# A nanobody against a bacterial dinitrogenase iron-molybdenum cofactor biosynthesis domain-containing protein

Target sequence: MKIAITAETSQGLDSQVAQHFGHAPYFILVDIEDGAVTATRDIANPFAEAHQPGEIPEFIRQQNAEVMLSGGMGGRAIEFFTQAGIKTATGATGTVRESLEKYLGGTLVAAAPCAESVAHGHG

Starting nanobody, numbered sequentially along the chain: QVQLVESGGGLVQAGGSLRLSCAASGRSISDYPVGWFRQAPGKEREFVAAISRKGRLTYYADSVKGRFTISRDNAKNTVYLQMNSLKPEDTAVYYCAATILLPSYSTASYYDYWGQGTQVTVSS

Computed backbone of the complex, before any changes:
């Protein structure tokens, strides 16, 4: 399977996971078969400084990723990935390798789109 | 946490065979790629063989290729190392190790869970 992970640096599996999907400077693409890494590719995020809604999720879809891991991800991105059949997980911390271990071990779960908080909007 | 226990070691004549077992408990071995490493007295620990979770990928050190076969029986929660055509230089303590993600099959620091080891001694 092919998994994309947001990253702060371009150091492959040793990169720190980026905590914000839309502003991640890099994505690390990792091919995994039966728990073994078979390939890695570091990609600069072409939209890190500025983007329109859907540009980053479409970029990830074009890489043939089956899963998108990040520290955090907005609800619109999650909805895009869900409609595209791409699984998502948030709450990733530490290195890309550590986050992949948690995802494959079942301690990171698929993210769900969240509704905007009513308490925040008293309006 | 997975716990690993090696067995099947012992004394064998050169040219003989042994089968090592790595039995898992606490968790299913089916969640883990598994590797075998060995360490002879006064030498660094070295990679022997590794197997992916479903066994679709296997890896061998050049020094054992063609003589050793790694396999797994996930229903029995066990990984095996069949060692044929044993040589005196195969004498070592053999360790099985497991990890959820295997970035490099020959790098011991990527394996999170280790057994206590089993002694293999090959006499001439």
């Amino acid at each position: 399977m092919k998994i994309a992970i947001t990253a702060e640096t371009s150091q492959g599996l040793d990169s720190q996971v980026a905590q914000h999907f839309g502003h991640a400077p890099y994505f690390i693409l990792v091919d995994i078969e039966d728990g073994a890494v078979t390939a890695t590719r570091d990609i600069a995020n072409p939209f890190a400084e500025a983007h329109q809604p859907g540009e980053i999720p479409e970029f990830i879809r074009q890489q043939n990723a089956e899963v998108m891991l990040s520290g955090g991800m907005g609800g619109r991105a999650i909805e895009f990935f869900t409609q595209a059949g791409i699984k998502t997980a948030t709450g990733a911390t530490g290195t890309v390798r550590e986050s992949l271990e948690k995802y494959l071990g079942g301690t990171l779960v698929a993210a769900a789109p969240c509704a905007e908080s009513v308490a925040h909007g008293h309006g | 946490q997975v716990q690993l226990v090696e067995s099947g070691g012992g004394l064998v004549q050169a040219g003989g065979s042994l089968r090592l077992s790595c039995a898992a408990s606490g968790r299913s071995i089916s969640d883990y790629p598994v590797g075998w490493f060995r360490q002879a007295p006064g030498k660094e620990r070295e990679f022997v063989a590794a197997i992916s979770r479903k066994g679709r990928l296997t890896y061998y050190a050049d020094s054992v290729k063609g003589r050793f076969t790694i396999s797994r029986d996930n229903a029995k929660n066990t990984v095996y190392l069949q060692m044929n055509s044993l040589k005196p230089e195969d004498t070592a303590v053999y360790y099985c190790a497991a990890t959820i993600l295997l970035p490099s099959y020959s790098t011991a620091s990527y394996y999170d869970y280790w057994g206590q080891g089993t002694q293999v001694t090959v006499s001439s």

Every structure and outcome here is a computed prediction, not a measurement.

## The target's Asp34 loop and nearby Arg97

Q: Would replacing the starting baseline with its R56Y variant improve predicted binding?

A: No, it is a setback. In CDR2, the binder's Arg56 forms salt bridges with the target's Glu33 and Asp34, which neutral tyrosine cannot do. The variant has no reliable pose, so the cause is uncertain.

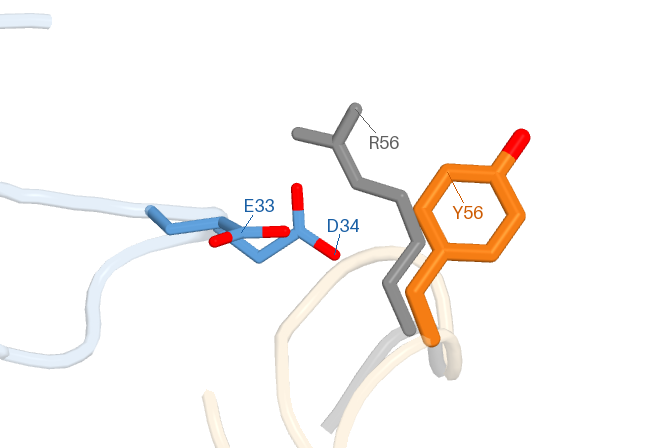
R56Y laid onto the earlier pose near Glu33 and Asp34, with the old side chain gray, the new one orange and target residues blue. The close-ups each come from a single predicted structure, whose polar contacts are dashed; the text counts only contacts that most of the models share.

Q: Would the P33N and P103E variant lose grip in the model?

A: No, its predicted grip tightens, and it becomes the baseline. In CDR1, Asn33 keeps proline's contact with the target's Gly35 and adds a hydrogen bond to its backbone. In CDR3, Glu103 still lies against the target's Leu13 and turns proline's packing on Arg97 into a salt bridge. The binder's Gly55 gains a bond to Asp34, while its Tyr110 leaves Arg97. Either swap could explain the gain.

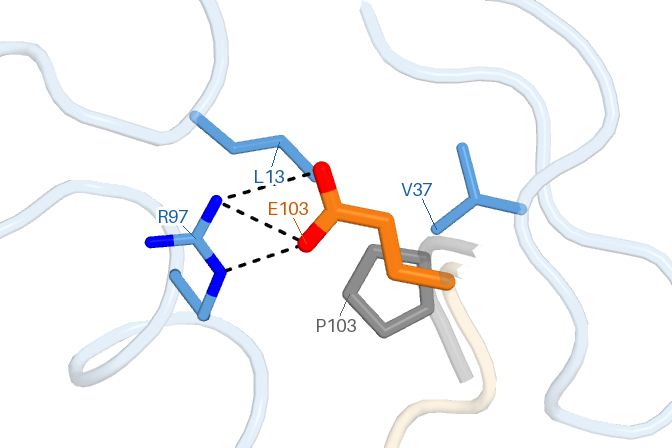
P103E with the target's Leu13, Val37 and Arg97.

Q: Is N33R likely to strengthen binding?

A: No, it is predicted to weaken it greatly. Asn33 bonds to the target's Gly35, whereas the arginine variant cannot be placed with confidence. A long side chain may not fit so near the target's backbone.

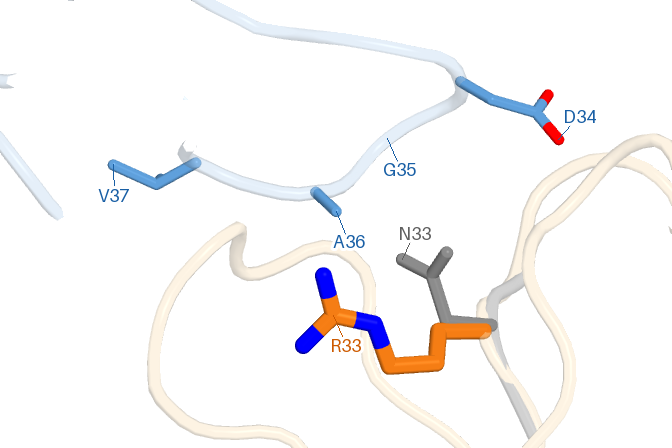
N33R laid onto the earlier pose near the target's Asp34, Gly35, Ala36 and Val37.

Q: Judge the N33S variant: does predicted binding drop?

A: No, it climbs, and Ser33 joins the baseline. Serine gives up the bond to the target's Gly35 and only grazes Asp34. The contacts do not explain the gain, though a smaller residue may let the loops settle closer.

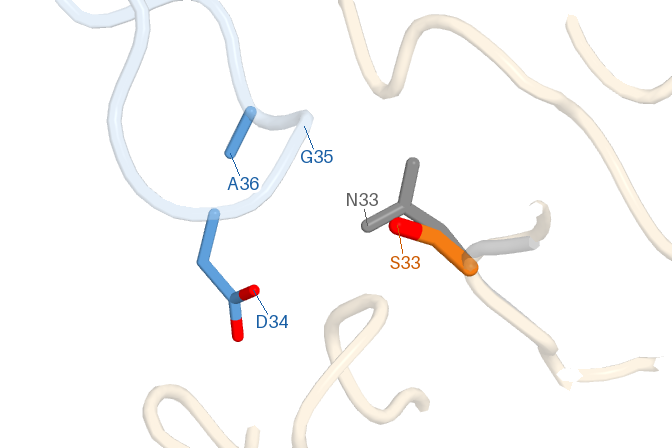
N33S with the target's Asp34, Gly35 and Ala36.

Q: Would moving from the baseline to S52K improve predicted binding?

A: No, it is a large setback. In CDR2, Ser52 rests against the target's Asp34 and hydrogen-bonds to it. Lysine offers a complementary charge but yields no dependable pose, perhaps because it is too long for this spot.

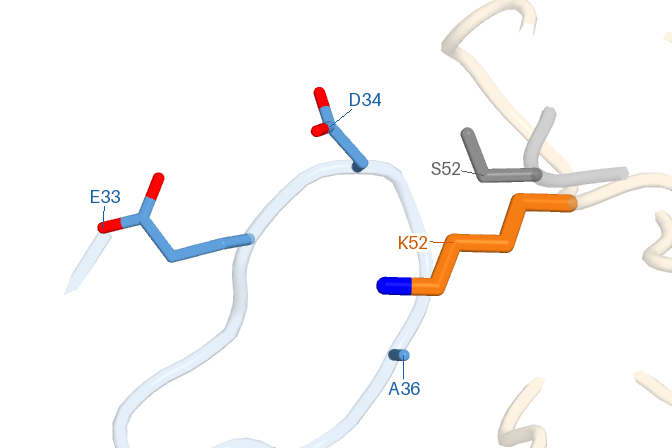
S52K with the target's Glu33, Asp34 and Ala36.

Q: With S52T and T99V, would the modelled grip loosen?

A: No, it is predicted to tighten, and both swaps enter the baseline. Thr52 keeps a hydroxyl and the bond to the target's Asp34. In CDR3, Val99 only brushes the target's Glu101, as threonine did. The binder's Glu103 now also packs against Arg97. Neither swap can be credited alone.

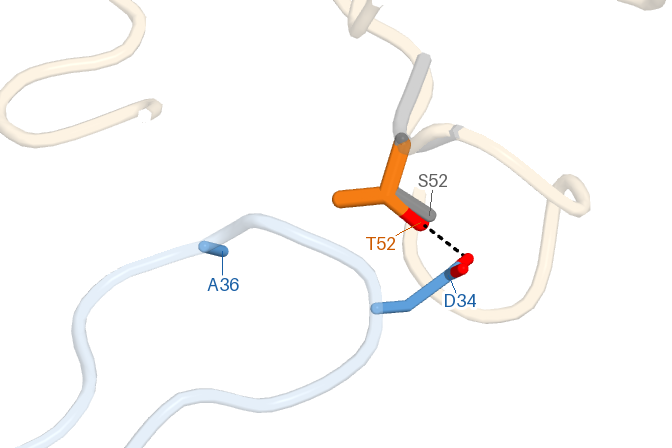
S52T with the target's Asp34 and Ala36.

## CDR2 around the target's Glu33 and Asp34

Q: Are K54S and L57R together likely to strengthen binding?

A: No, the model has it weakening sharply. Ser54 keeps lysine's backbone bond to the target's Asp34 and adds another hydrogen bond. Leu57 lay against the target's Glu33, but Arg57 finds no lasting partner despite its charge. The binder's Arg53 and Gly55 lose backbone bonds to Asp34, and Arg53 also lets go of Leu104, suggesting that the loop shifts.

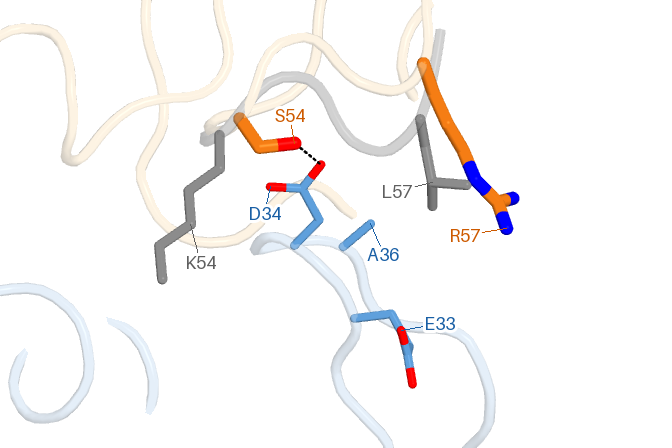
K54S and L57R with the target's Glu33, Asp34 and Ala36.

Q: Judge the R53N and R56H variant: does computed binding drop?

A: Yes, it drops. Both new residues add hydrogen bonds to the target's Asp34, but the shorter Asn53 loses arginine's contacts with Gly35 and the backbone of Leu104. The binder's Lys54 and Gly55 also lose their backbone bonds to Asp34. New side-chain bonds seem not to make up for this.

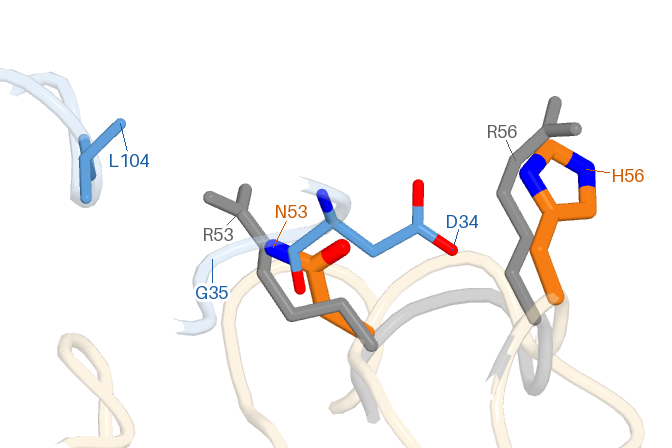
R53N and R56H with the target's Asp34, Gly35 and Leu104.

Q: Would G55R improve on the baseline's predicted binding?

A: No, it is a step back. Arg55 keeps glycine's backbone bond to the target's Asp34 but forms no salt bridge, and the binder's Arg53 slips off Gly35. This turn may need glycine's flexibility.

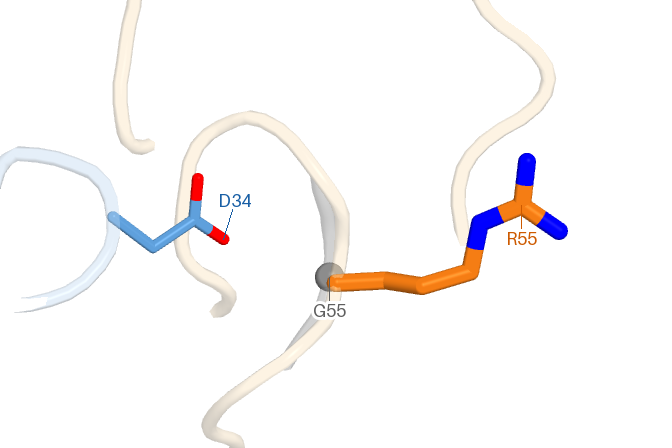
G55R with the target's Asp34.

## CDR3 and its neighbours along the target's strand and helix

Q: Would the G55F and E103D variant lose grip in the model?

A: Yes, its predicted grip loosens greatly, and no trustworthy pose emerges. Phenylalanine may strain the turn where Gly55 bonds to the target's Asp34. Aspartate keeps Glu103's charge but may be too short to meet the target's Arg97 and Leu13. Their effects cannot be separated.

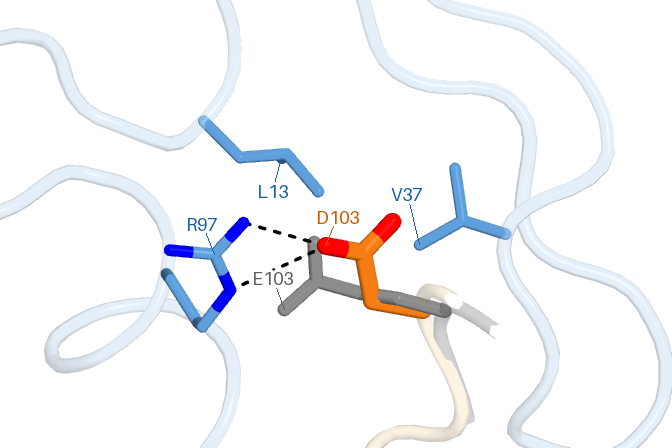
E103D with the target's Leu13, Val37 and Arg97.

Q: Are R56K and L102W likely to strengthen binding?

A: No, it is expected to be much weaker. Lys56 retains arginine's contacts with the target's Asp34. In CDR3, Trp102, like leucine, pairs its backbone with the target's Gly35 and Val37 and rests on Ala36. Only the contact between the binder's Leu57 and the target's Glu33 disappears, which hardly explains so large a fall.

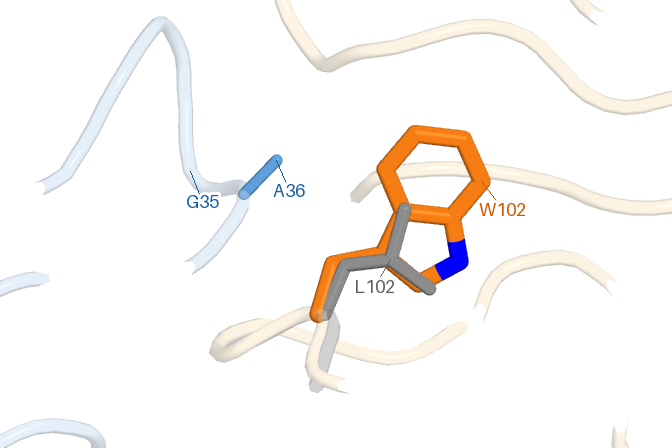
L102W with the target's Gly35 and Ala36.

Q: Judge the R27Y and S33Y variant: does predicted binding drop?

A: Yes, steeply, and its pose is uncertain. Both original CDR1 residues make only glancing contact, Arg27 with the target's Gly105 and Ser33 with Asp34 and Gly35. Crowding at position 33 would fit the arginine result, but R27Y may contribute too.

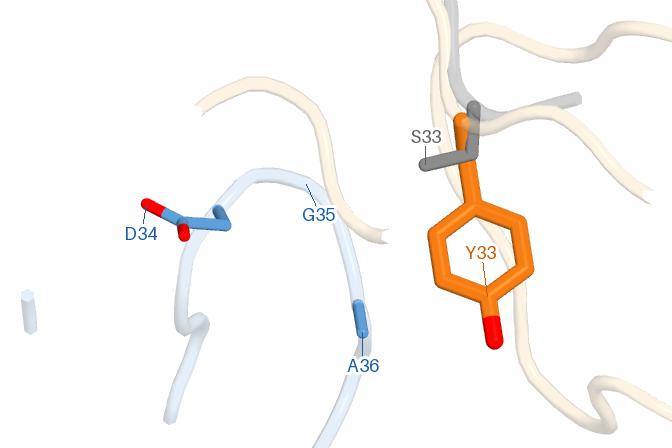
S33Y with the target's Asp34, Gly35 and Ala36.

Q: Would trading the baseline for E103G improve predicted binding?

A: No, it is a major setback. Glycine loses the salt bridge to the target's Arg97 and the packing against Leu13, and merely skims Val37 and Arg97. This lone swap suggests that the glutamate side chain is an anchor, although glycine may also loosen CDR3.

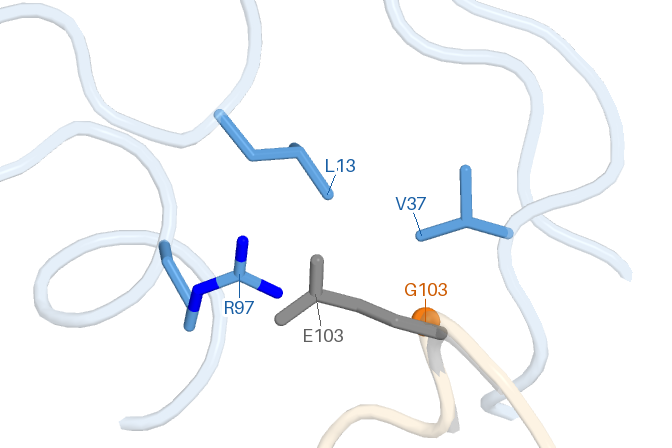
E103G with the target's Leu13, Val37 and Arg97.

Q: With S33T and L102F, would the modelled grip loosen?

A: Yes, it is predicted to loosen markedly. Thr33 only grazes the target's Asp34, while Phe102 keeps leucine's backbone pairing and spreads onto Gly35. The binder's Arg53 loses its contact with Gly35 and its backbone bond to Asp34, and Glu103 trades packing on Arg97 for Val37. Added bulk from either swap may displace these neighbours.

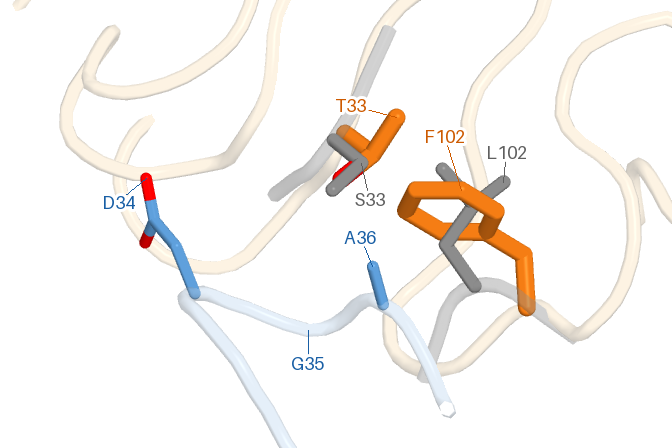
L102F and S33T with the target's Asp34, Gly35 and Ala36.

## The three CDRs from the target's Glu33 to Gly105

Q: Are D31I and K54S likely to strengthen binding?

A: Yes, the prediction improves, and the pair joins the baseline. In CDR1, Asp31 had no stable contact, while Ile31 lightly touches the target's Gly105. Ser54 again adds a hydrogen bond to Asp34. Removing a negative charge near an acidic surface may also help, but neither swap is isolated. The earlier loss with K54S now points toward its partner, L57R.

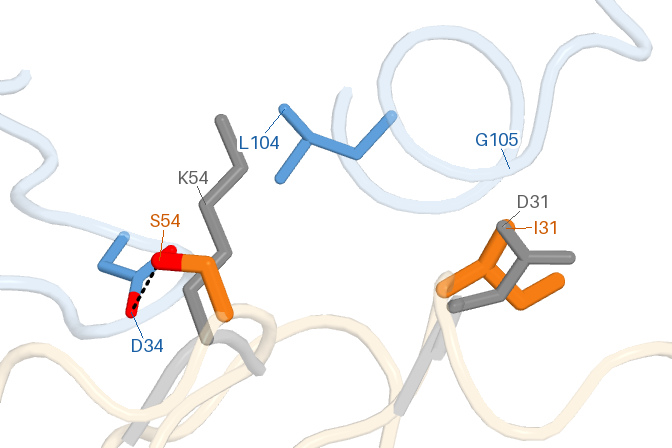
K54S and D31I with the target's Asp34, Leu104 and Gly105.

Q: Judge the L57F and L102F variant: does computed binding drop?

A: Yes, it drops, and the baseline stays. Phe57 has only a faint remnant of leucine's contact with the target's Glu33. Phe102 keeps the contacts with Gly35, Ala36 and Val37, but the binder's Leu101 comes away from Ile32. The rings may fit less snugly than the leucines.

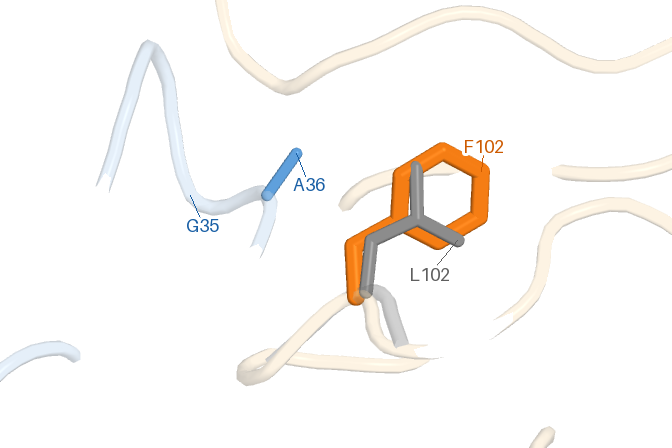
L102F with the target's Gly35 and Ala36.

## The whole interface

The best design carries D31I, P33S, S52T, K54S, T99V and P103E. It is predicted to bind far better than the start, with a confidently modelled interface.

Final sequence: QVQLVESGGGLVQAGGSLRLSCAASGRSISIYSVGWFRQAPGKEREFVAAITRSGRLTYYADSVKGRFTISRDNAKNTVYLQMNSLKPEDTAVYYCAAVILLESYSTASYYDYWGQGTQVTVSS

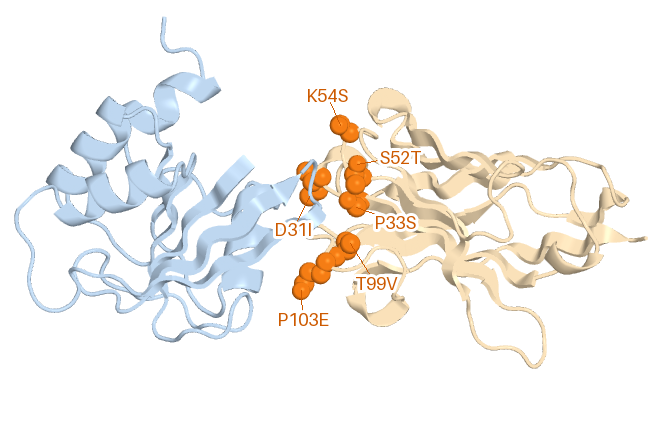
The final complex, with the target pale blue, the binder pale orange and side chains that differ from the start as orange spheres.

The predictions favor a CDR2 that surrounds the target's Asp34, with short hydroxyl side chains at binder positions 52 and 54, glycine at 55, and backbone bonds from 53 through 56. The binder's Arg53 reaches the target's Leu104, while Arg56 and Leu57 meet Glu33.

In CDR3, the modelled interface rests on Leu102 pairing its backbone with the target's Gly35 and Val37, and on Glu103 bridging to Arg97. The binder's Ile100 and Leu101, never varied, supply hydrophobic packing against the target's helix, and Leu101 also reaches Ile32 and Val37. In CDR1, small serine is favored at position 33.

The predictions argue against long side chains at binder positions 33 and 52, and against adding positive charge simply because the target is acidic nearby. Variants with aromatic rings at 33, 55, 56, 57 or 102 all fare worse, although only position 56 is tested alone.